Shaping a nanobody against a phytanoyl-CoA dioxygenase family protein

The surface this nanobody covers is a patch of strands and adjoining loops, rich in aromatic and aliphatic side chains, with charged residues mostly in the loops. It belongs to a phytanoyl-CoA dioxygenase family protein from Oxalobacteraceae. All structures and binding effects here come from computation, not experiment.

Target sequence: GSGLHWDVSLAQPMPDKFQGLLYLTDCGHRDGAFHCVPGFHRQLADWLQQLPAGANPRETAEKTLVPQAVPGNAGDFVIWHQALPHCATPNYGNKPRIVQYLTYIPDEHSDHEVWI

Starting nanobody: EVQLQESGGGLVQAGGSLRLSCAASGSTSGIILMGWYRQAPGKQREVVAVIILGSTIYYVDSVKGRFTISRDNAKNTVYLQMNSLKPEDTAVYYCNVRRADELTGGEWGKGTLVTVSS

Predicted complex (target, then binder):
Amino acid sequence: GSGLHWDVSLAQPMPDKFQGLLYLTDCGHRDGAFHCVPGFHRQLADWLQQLPAGANPRETAEKTLVPQAVPGNAGDFVIWHQALPHCATPNYGNKPRIVQYLTYIPDEHSDHEVWI
Amino acid sequence: EVQLQESGGGLVQAGGSLRLSCAASGSTSGIILMGWYRQAPGKQREVVAVIILGSTIYYVDSVKGRFTISRDNAKNTVYLQMNSLKPEDTAVYYCNVRRADELTGGEWGKGTLVTVSS
């Protein structure tokens, strides 16, 4: 399956945009749940500055960061900042994983209106 | 440290309407999602409608065309207008709010009961 990644440019500063998914079925730790590195979106800028010269940030993230499962029940939303690295892992359970992805951009917002 | 005050529940006949309100107070900066979930007796809590960043809206299929979610940012209040109510809409309705760094969960209201009689 796809490894830990971002779906967006890592160019700084990153705008405050969010992605999400809705679990349509119960999804436990081994059922292909959403995985991420919780809180890493707040560390991304500093982490990028500390990379060795010439290092590829996406390759480095895949090799060095450890994702954690975010399990959920049917009807649960997971919402994350676009700077949060994430992935899905293989579904080792015996239930199908069914999710609905949501992508949203605050059209009328300024960053201050959303975060204040 | 967000406090949620829900109102608007009650008993209504099938085909009727109710308007739920949920006012958020306290540490409300950074809230990105406000929404409504419901729990019928003996069932798991399910999403009804959410509004994200003021304009992106999701509804569960069973309420599309009948329910409308809206948000008053000045009052930090989310509303659920429920029209054409059915007995299967009977449930305790919960308000939920989340900040950007709350992947799931967030803050929950205590719930308001909606009973739709046939």
């Amino acid at each position: 399956g796809s490894g830990l990644h971002w779906d967006v440019s890592l160019a700084q500063p990153m705008p405050d945009k969010f992605q999400g998914l809705l679990y349509l079925t119960d999804c436990g730790h081994r059922d292909g749940a959403f995985h991420c590195v919780p809180g890493f979106h707040r560390q991304l800028a500093d982490w990028l500055q500390q990379l060795p010269a010439g290092a590829n940030p996406r390759e480095t993230a895949e090799k060095t960061l450890v994702p954690q499962a975010v399990p959920g029940n049917a009807g649960d939303f997971v919402i994350w900042h676009q700077a949060l690295p994430h992935c899905a892992t293989p579904n080792y359970g015996n239930k199908p994983r069914i999710v609905q992805y949501l992508t949203y951009i605050p059209d009328e917002h300024s960053d201050h209106e959303v975060w204040i | 440290e967000v406090q949620l005050q829900e109102s608007g529940g009650g008993l209504v006949q099938a085909g009727g309407s109710l308007r739920l309100s949920c006012a958020a107070s306290g540490s409300t900066s950074g809230i990105i999602l406000m929404g409504w979930y419901r729990q019928a007796p003996g069932k798991q809590r399910e999403v009804v409608a959410v509004i994200i960043l003021g304009s992106t809206i999701y509804y569960v299929d069973s309420v599309k065309g009948r329910f409308t979610i809206s948000r008053d940012n000045a009052k930090n209040t989310v509303y659920l207008q429920m029209n054409s109510l059915k007995p299967e809409d009977t449930a305790v309705y919960y308000c939920n709010v989340r900040r950007a760094d709350e992947l799931t969960g967030g803050e929950w209201g205590k719930g308001t009961l909606v009973t739709v009689s046939s």

Numbering runs sequentially along each chain, without an antibody scheme, and every change is in the binder. The starting design, which has no reliable predicted placement on the target, is the first running best.

1. Q: What happens with p.Gly30Ala/p.Leu103Val, in the binding loops CDR1 and CDR3? A: The pair is computed to be about neutral and is not kept. Ala30 finds no lasting contact, while Val103 makes a backbone-to-backbone hydrogen bond with target Ile79.

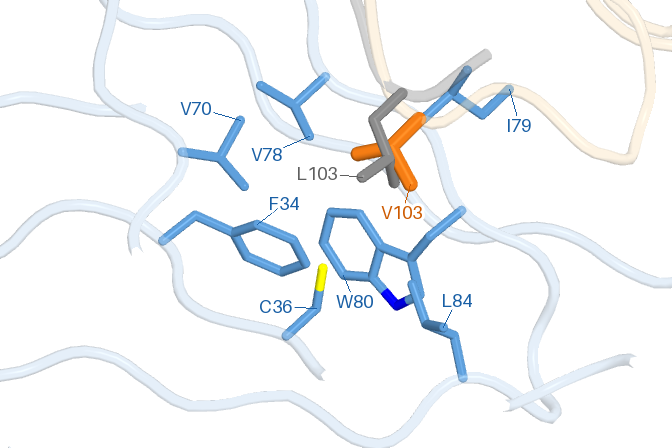
The change p.Leu103Val, old side chain gray and new orange, is shown with target Cys36, Val70 and Ile79 in blue. Each close-up shows one of several predicted models, with close polar atoms joined by dashes; the text follows the consensus of the predictions, so the two can differ.

2. Q: How does p.Leu33Trp/p.Val50Leu/p.Tyr58Leu fare, across CDR1 and CDR2? A: It is computed to be unfavorable, so the start stands. Neither design settles on the target, leaving no contacts to explain the difference.

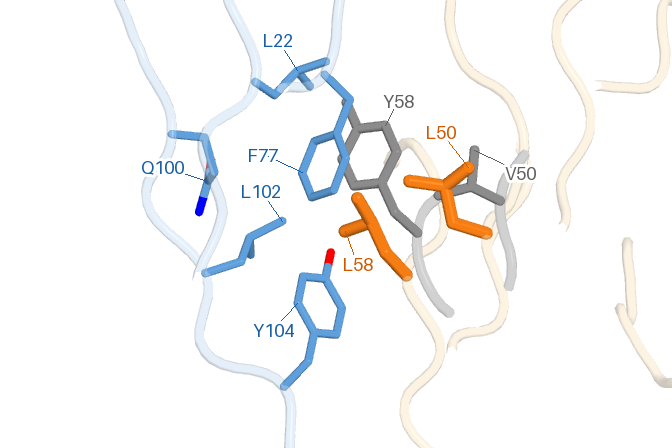
The changes p.Val50Leu/p.Tyr58Leu appear with target Leu22, Phe77 and Leu102.

3. Q: What about p.Ser55His/p.Ala100Arg, in CDR2 and CDR3? A: This candidate is computed to be favorable and becomes the running best. A defined pose emerges: His55 hydrogen-bonds to the backbone of target Ile105, and Arg100 forms a salt bridge with target Asp16 while resting against target Phe18. Arginine plausibly suits this spot by offering a charged tip to the acid and a long stem to the ring, though either change may contribute.

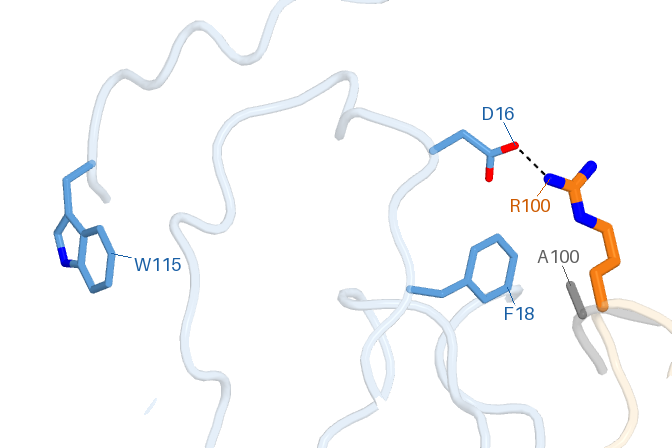
The change p.Ala100Arg appears with target Asp16 and Phe18.

4. Q: What follows from p.Arg98Gln/p.Thr104Ile, both in CDR3? A: The pair is computed to be favorable and is carried forward. Gln98 keeps arginine's hydrogen bond to the backbone of target Phe77. Where threonine meets only target Val78, Ile104 also reaches target Tyr23, Val70 and Asp76, suggesting that a larger nonpolar side chain fills this site better. The binder's framework Tyr37 also comes against target Gly75.

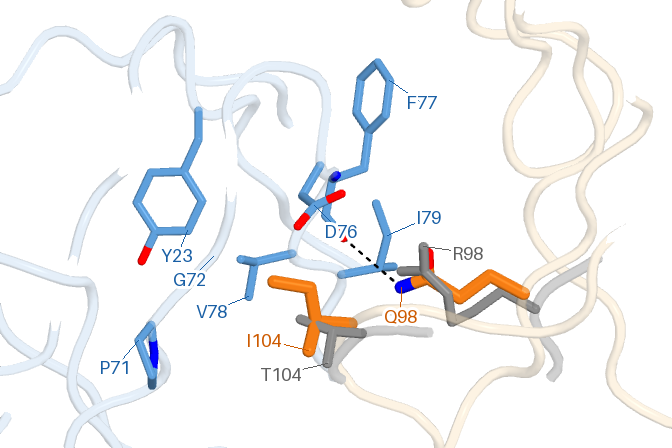
The changes p.Arg98Gln/p.Thr104Ile appear with target Tyr23, Asp76, Phe77 and Val78.

5. Q: And p.Thr56Val/p.Gln98Pro, in CDR2 and CDR3? A: It is computed to be strongly unfavorable and is dropped. No dependable pose remains. Thr56 has no regular partner in the running best, whereas Gln98 bonds to the backbone of target Phe77. Proline, which restricts the chain and cannot donate a hydrogen bond, is the likelier cause.

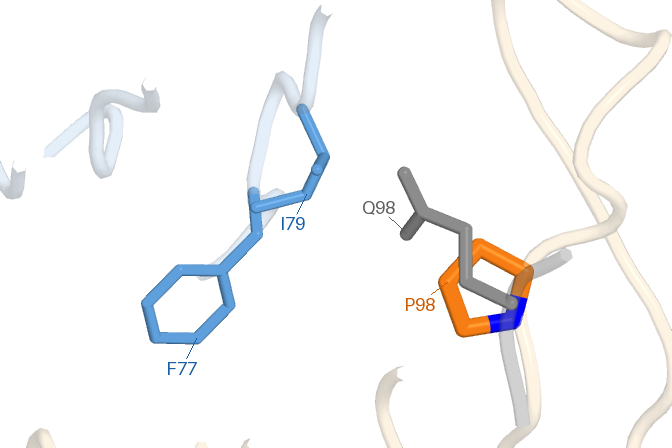
The change p.Gln98Pro is laid onto the earlier pose beside target Phe77 and Ile79.

6. Q: What if p.His55Ser/p.Arg100Ala/p.Ile104Thr restores three starting residues? A: The reversal is computed to be unfavorable, and the running best holds. Ala100 touches target Phe18 and Trp80 but forfeits the salt bridge, and Thr104 loses isoleucine's packing. Hydrogen bonds from binder Gln98 and Leu103 to the target backbone also vanish. His55 already lacks a stable contact by now, so the CDR3 changes probably matter more.

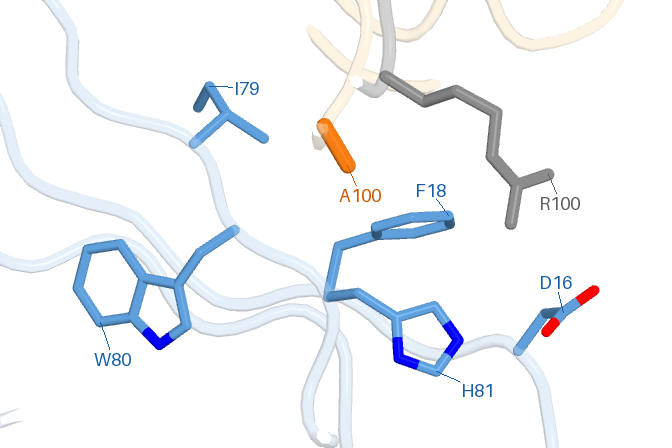
The change p.Arg100Ala appears with target Asp16, Phe18 and Trp80.

7. Q: Where does p.Leu53Met/p.Leu103Gly, in CDR2 and CDR3, lead? A: Computed to be strongly unfavorable, it is set aside. In the running best, Leu53 lies against target Phe18, and Leu103 contacts target Cys36 and Trp80 while pairing its backbone with target Ile79. The candidate has no clear placement, perhaps because glycine removes that packing and loosens the paired backbone, though methionine may share the blame.

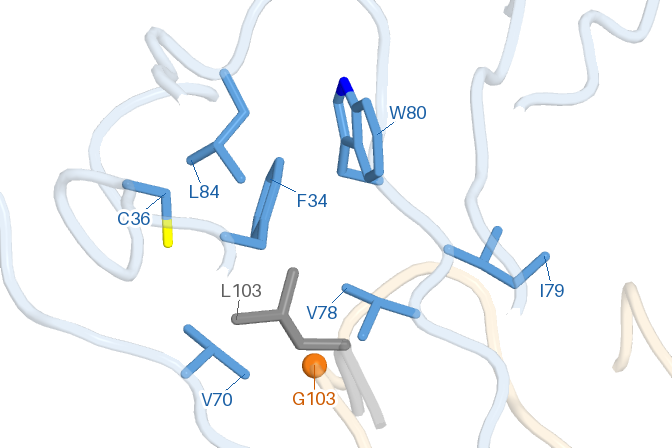
The change p.Leu103Gly appears with target Cys36, Ile79 and Trp80.

8. Q: What does p.His55Ser/p.Gly105Pro do in the same two loops? A: It is computed to be unfavorable and is not kept. Ser55 only grazes target Pro106, and Pro105 loses glycine's faint touch on target Phe77. Target Ile79 loses both its packing with binder Leu33 and its hydrogen bond with binder Leu103, which suggests that proline distorts the nearby backbone.

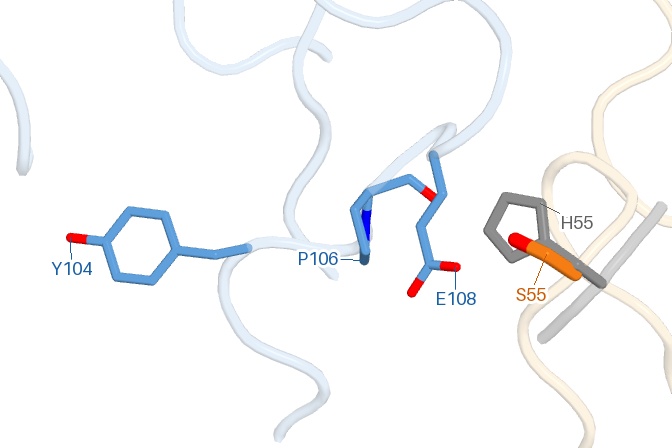
The change p.His55Ser appears with target Tyr104, Pro106 and Glu108.

9. Q: How about p.Leu33Trp/p.Ile104Val, larger in CDR1 and smaller in CDR3? A: The pair is computed to be strongly unfavorable and is discarded. The pose becomes uncertain. Tryptophan may crowd target Phe77 and Ile79, where leucine fits, and valine may underfill the site around target Val70 and Val78.

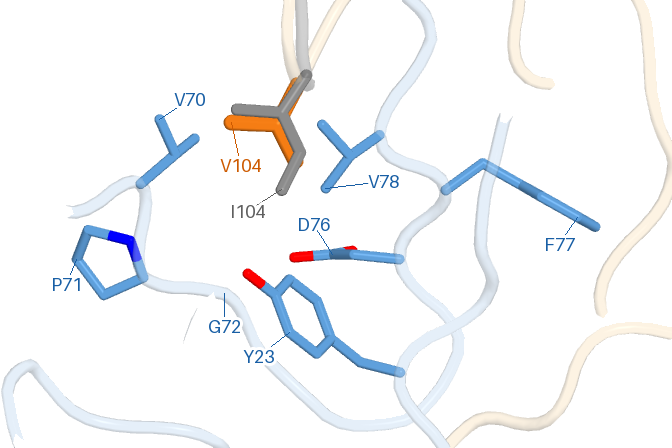
The change p.Ile104Val appears with target Tyr23, Val70 and Val78.

10. Q: What comes of p.Leu33Phe/p.Leu53Phe, placing rings in CDR1 and CDR2? A: This is computed to be favorable, giving a new running best. The pose shifts, and Phe53 extends beyond target Phe18 to target Gln19, Gly20, Phe77, Leu102, Thr103 and Tyr104. Phe33 keeps target Phe77 but lets go of target Ile79. Among other exchanges, binder Thr56 gains target Leu102 and binder Ile32 loses target Phe18. A broad ring at 53 seems suited to this aromatic patch, although neither change is tested alone.

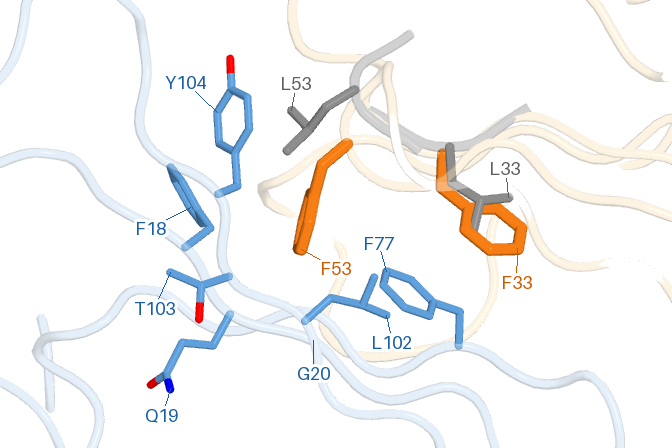
The changes p.Leu33Phe/p.Leu53Phe appear with target Phe18, Phe77 and Tyr104, the earlier binder laid onto the candidate's pose.

11. Q: What is the effect of p.Gly54Arg/p.Leu103Val, in CDR2 and CDR3? A: It is computed to be strongly unfavorable, and neither change stays. Arg54, replacing a glycine with no steady partner, merely brushes target Trp115. Val103 keeps the backbone bond but loses leucine's packing against target Cys36 and Val70. The binder moves, and its Phe53 leaves target Gln19 and Phe77.

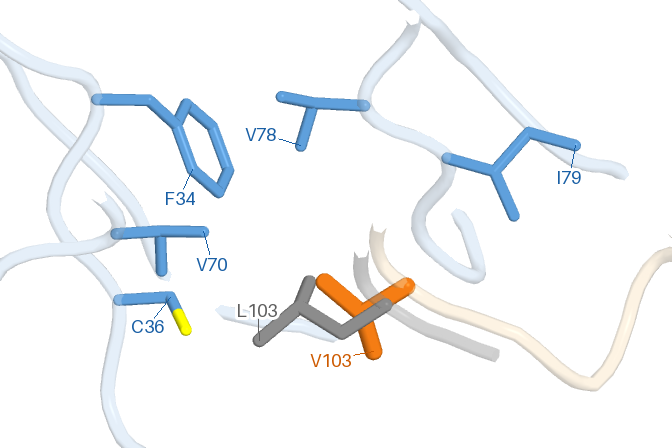
The change p.Leu103Val appears with target Cys36, Val70 and Ile79.

12. Q: And p.Tyr58Gly/p.Leu103Val/p.Gly106Lys, again in CDR2 and CDR3? A: The trio is computed to be favorable and becomes the running best. Gly58 gives up tyrosine's packing against target Leu22 and Leu24 and skims target Val114 and Ile116. Val103 retains leucine's contacts, and position 106 stays unengaged. In a shifted pose, binder Ile32, Phe33 and Val47 gain target Phe18, Ile79 and Ile116 respectively, while binder Ile52 and Phe53 shed some contacts. Removing the tyrosine may permit this reseating. Since valine is tolerated here, Arg54 looks the likelier problem in the previous candidate.

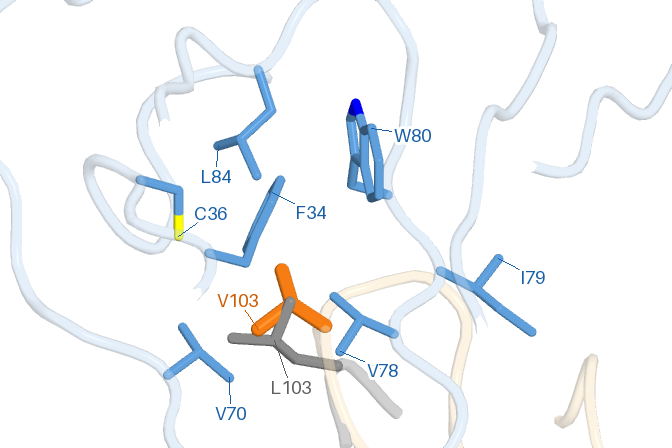
The change p.Leu103Val appears with target Cys36, Val70, Ile79 and Trp80.

13. Q: What happens when p.Thr56Ala/p.Asp101Leu makes CDR2 and CDR3 less polar? A: The result is computed to be strongly unfavorable and is dropped. No trustworthy pose survives. Alanine may sacrifice threonine's packing against target Tyr104 and Val114, while leucine removes a negative charge lying lightly against target His41 and Arg42.

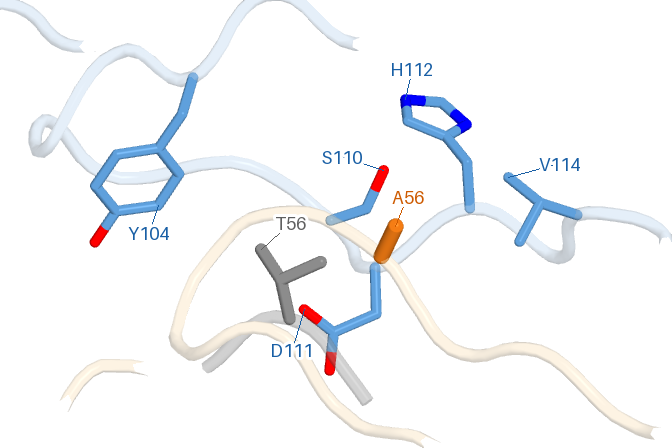
The change p.Thr56Ala appears with target Tyr104 and Val114.

14. Q: How does p.Asp101Ser/p.Glu102Asp fare within CDR3? A: It is computed to be strongly unfavorable, so the running best stands. Ser101 loses the slight contact with target His41 and Arg42, and Asp102 grazes target Ile79 as glutamate does. The pose moves, separating binder Phe33 and Ile52 from target Ile79, and binder Val50 from target Phe77. The small local differences do not explain so large an effect.

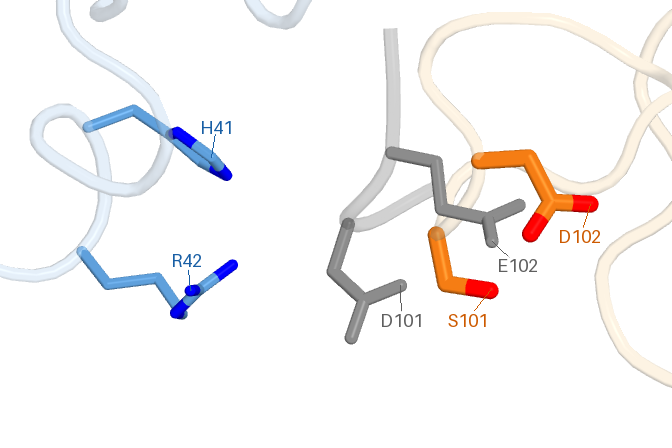
The changes p.Asp101Ser/p.Glu102Asp appear with target His41 and Arg42.

15. Q: What about p.Phe33Pro/p.Glu102Phe, in CDR1 and CDR3? A: Computed to be strongly unfavorable, this candidate is set aside. It has no settled placement. Proline probably cannot replace the ring against target Phe77 and Ile79, and Phe102 puts nonpolar bulk where glutamate hardly touches the target.

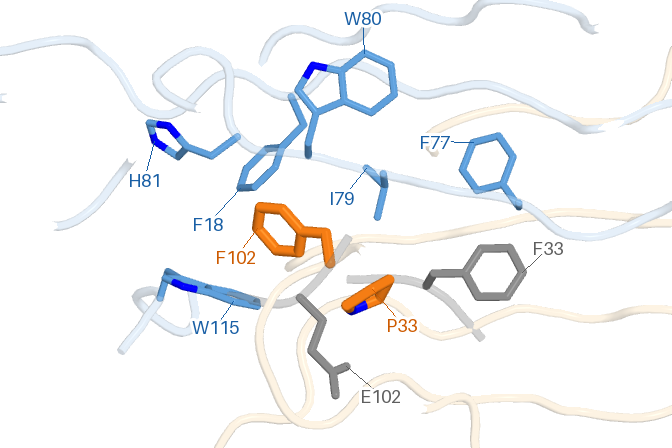
The changes p.Phe33Pro/p.Glu102Phe appear with target Phe77, Ile79 and Trp80.

16. Q: What follows from p.His55Phe/p.Ile104Leu, in CDR2 and CDR3? A: The pair is computed to be strongly unfavorable and is not kept. The binder loses its defined pose. In the running best, His55 rests against target Glu108 and Ile104 against target Val70. Phenylalanine may be a poor neighbor for the acid, and leucine's different branching may fit less well.

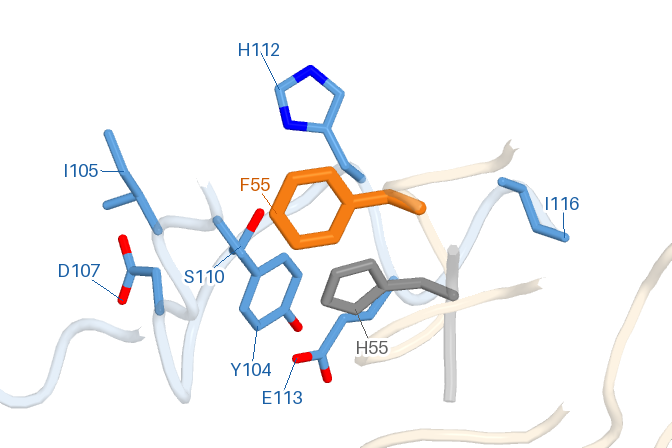
The change p.His55Phe appears with target Tyr104, Ile105 and Asp107.

17. Q: What does p.Phe33Asn/p.Asp101Glu do in CDR1 and CDR3? A: It is computed to be strongly unfavorable and is discarded. No reliable pose emerges. Polar asparagine probably covers target Phe77 and Ile79 poorly, though lengthening the acid near target His41 and Arg42 may also matter.

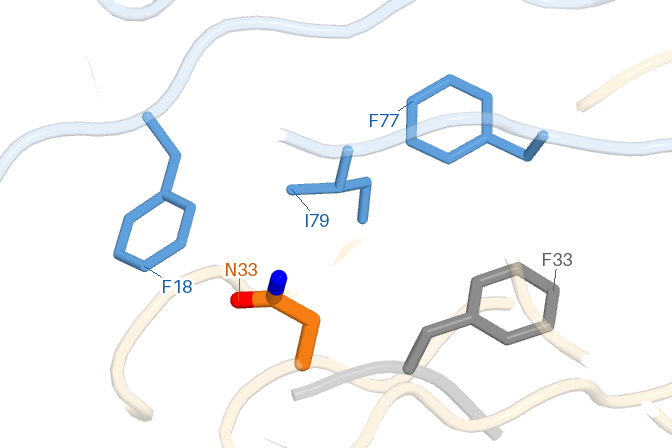
The change p.Phe33Asn appears with target Phe18, Phe77 and Ile79.

The overall best is candidate 12, computed to be strongly favorable relative to the start. It combines the changes from candidates 3, 4, 10 and 12.

Final nanobody: EVQLQESGGGLVQAGGSLRLSCAASGSTSGIIFMGWYRQAPGKQREVVAVIIFGHTIGYVDSVKGRFTISRDNAKNTVYLQMNSLKPEDTAVYYCNVQRRDEVIGKEWGKGTLVTVSS

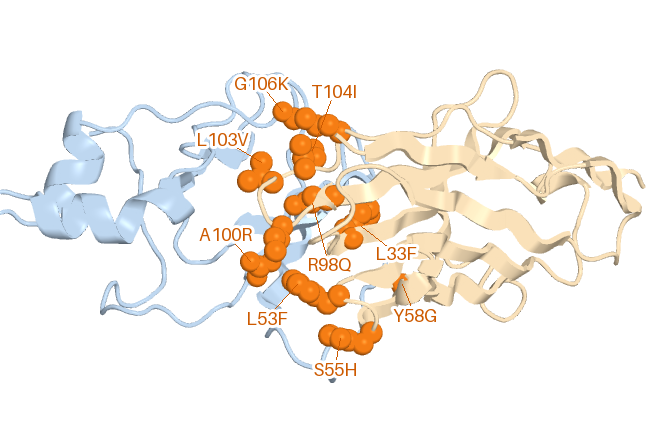
The final complex shows the target in pale blue and the binder in pale orange, with side chains that differ from the start as orange spheres.

The predictions favor a binder that covers this target's nonpolar patch while hydrogen-bonding to a strand's backbone. Binder Ile32, Phe33, Val50, Ile52 and Phe53 supply aliphatic and aromatic cover for target Phe18, Phe77, Ile79 and Tyr104. Alongside, polar His55 meets target Glu108, Thr56 meets target Tyr104 and Val114, and framework Tyr37 and Val47 meet target Gly75. In CDR3, Gln98 and Val103 bond to the backbone of target Ile79. That loop does best with valine or leucine at 103, isoleucine at 104 against target Val70, and arginine at 100 facing target Asp16.

The predictions also favor keeping binder Gly54, Asp101 and Glu102, despite their scant contacts. They disfavor proline at 98 or 105, glycine at 103, and tryptophan, proline or asparagine at 33. Each of these cautions is an inference, because every candidate carries more than one change.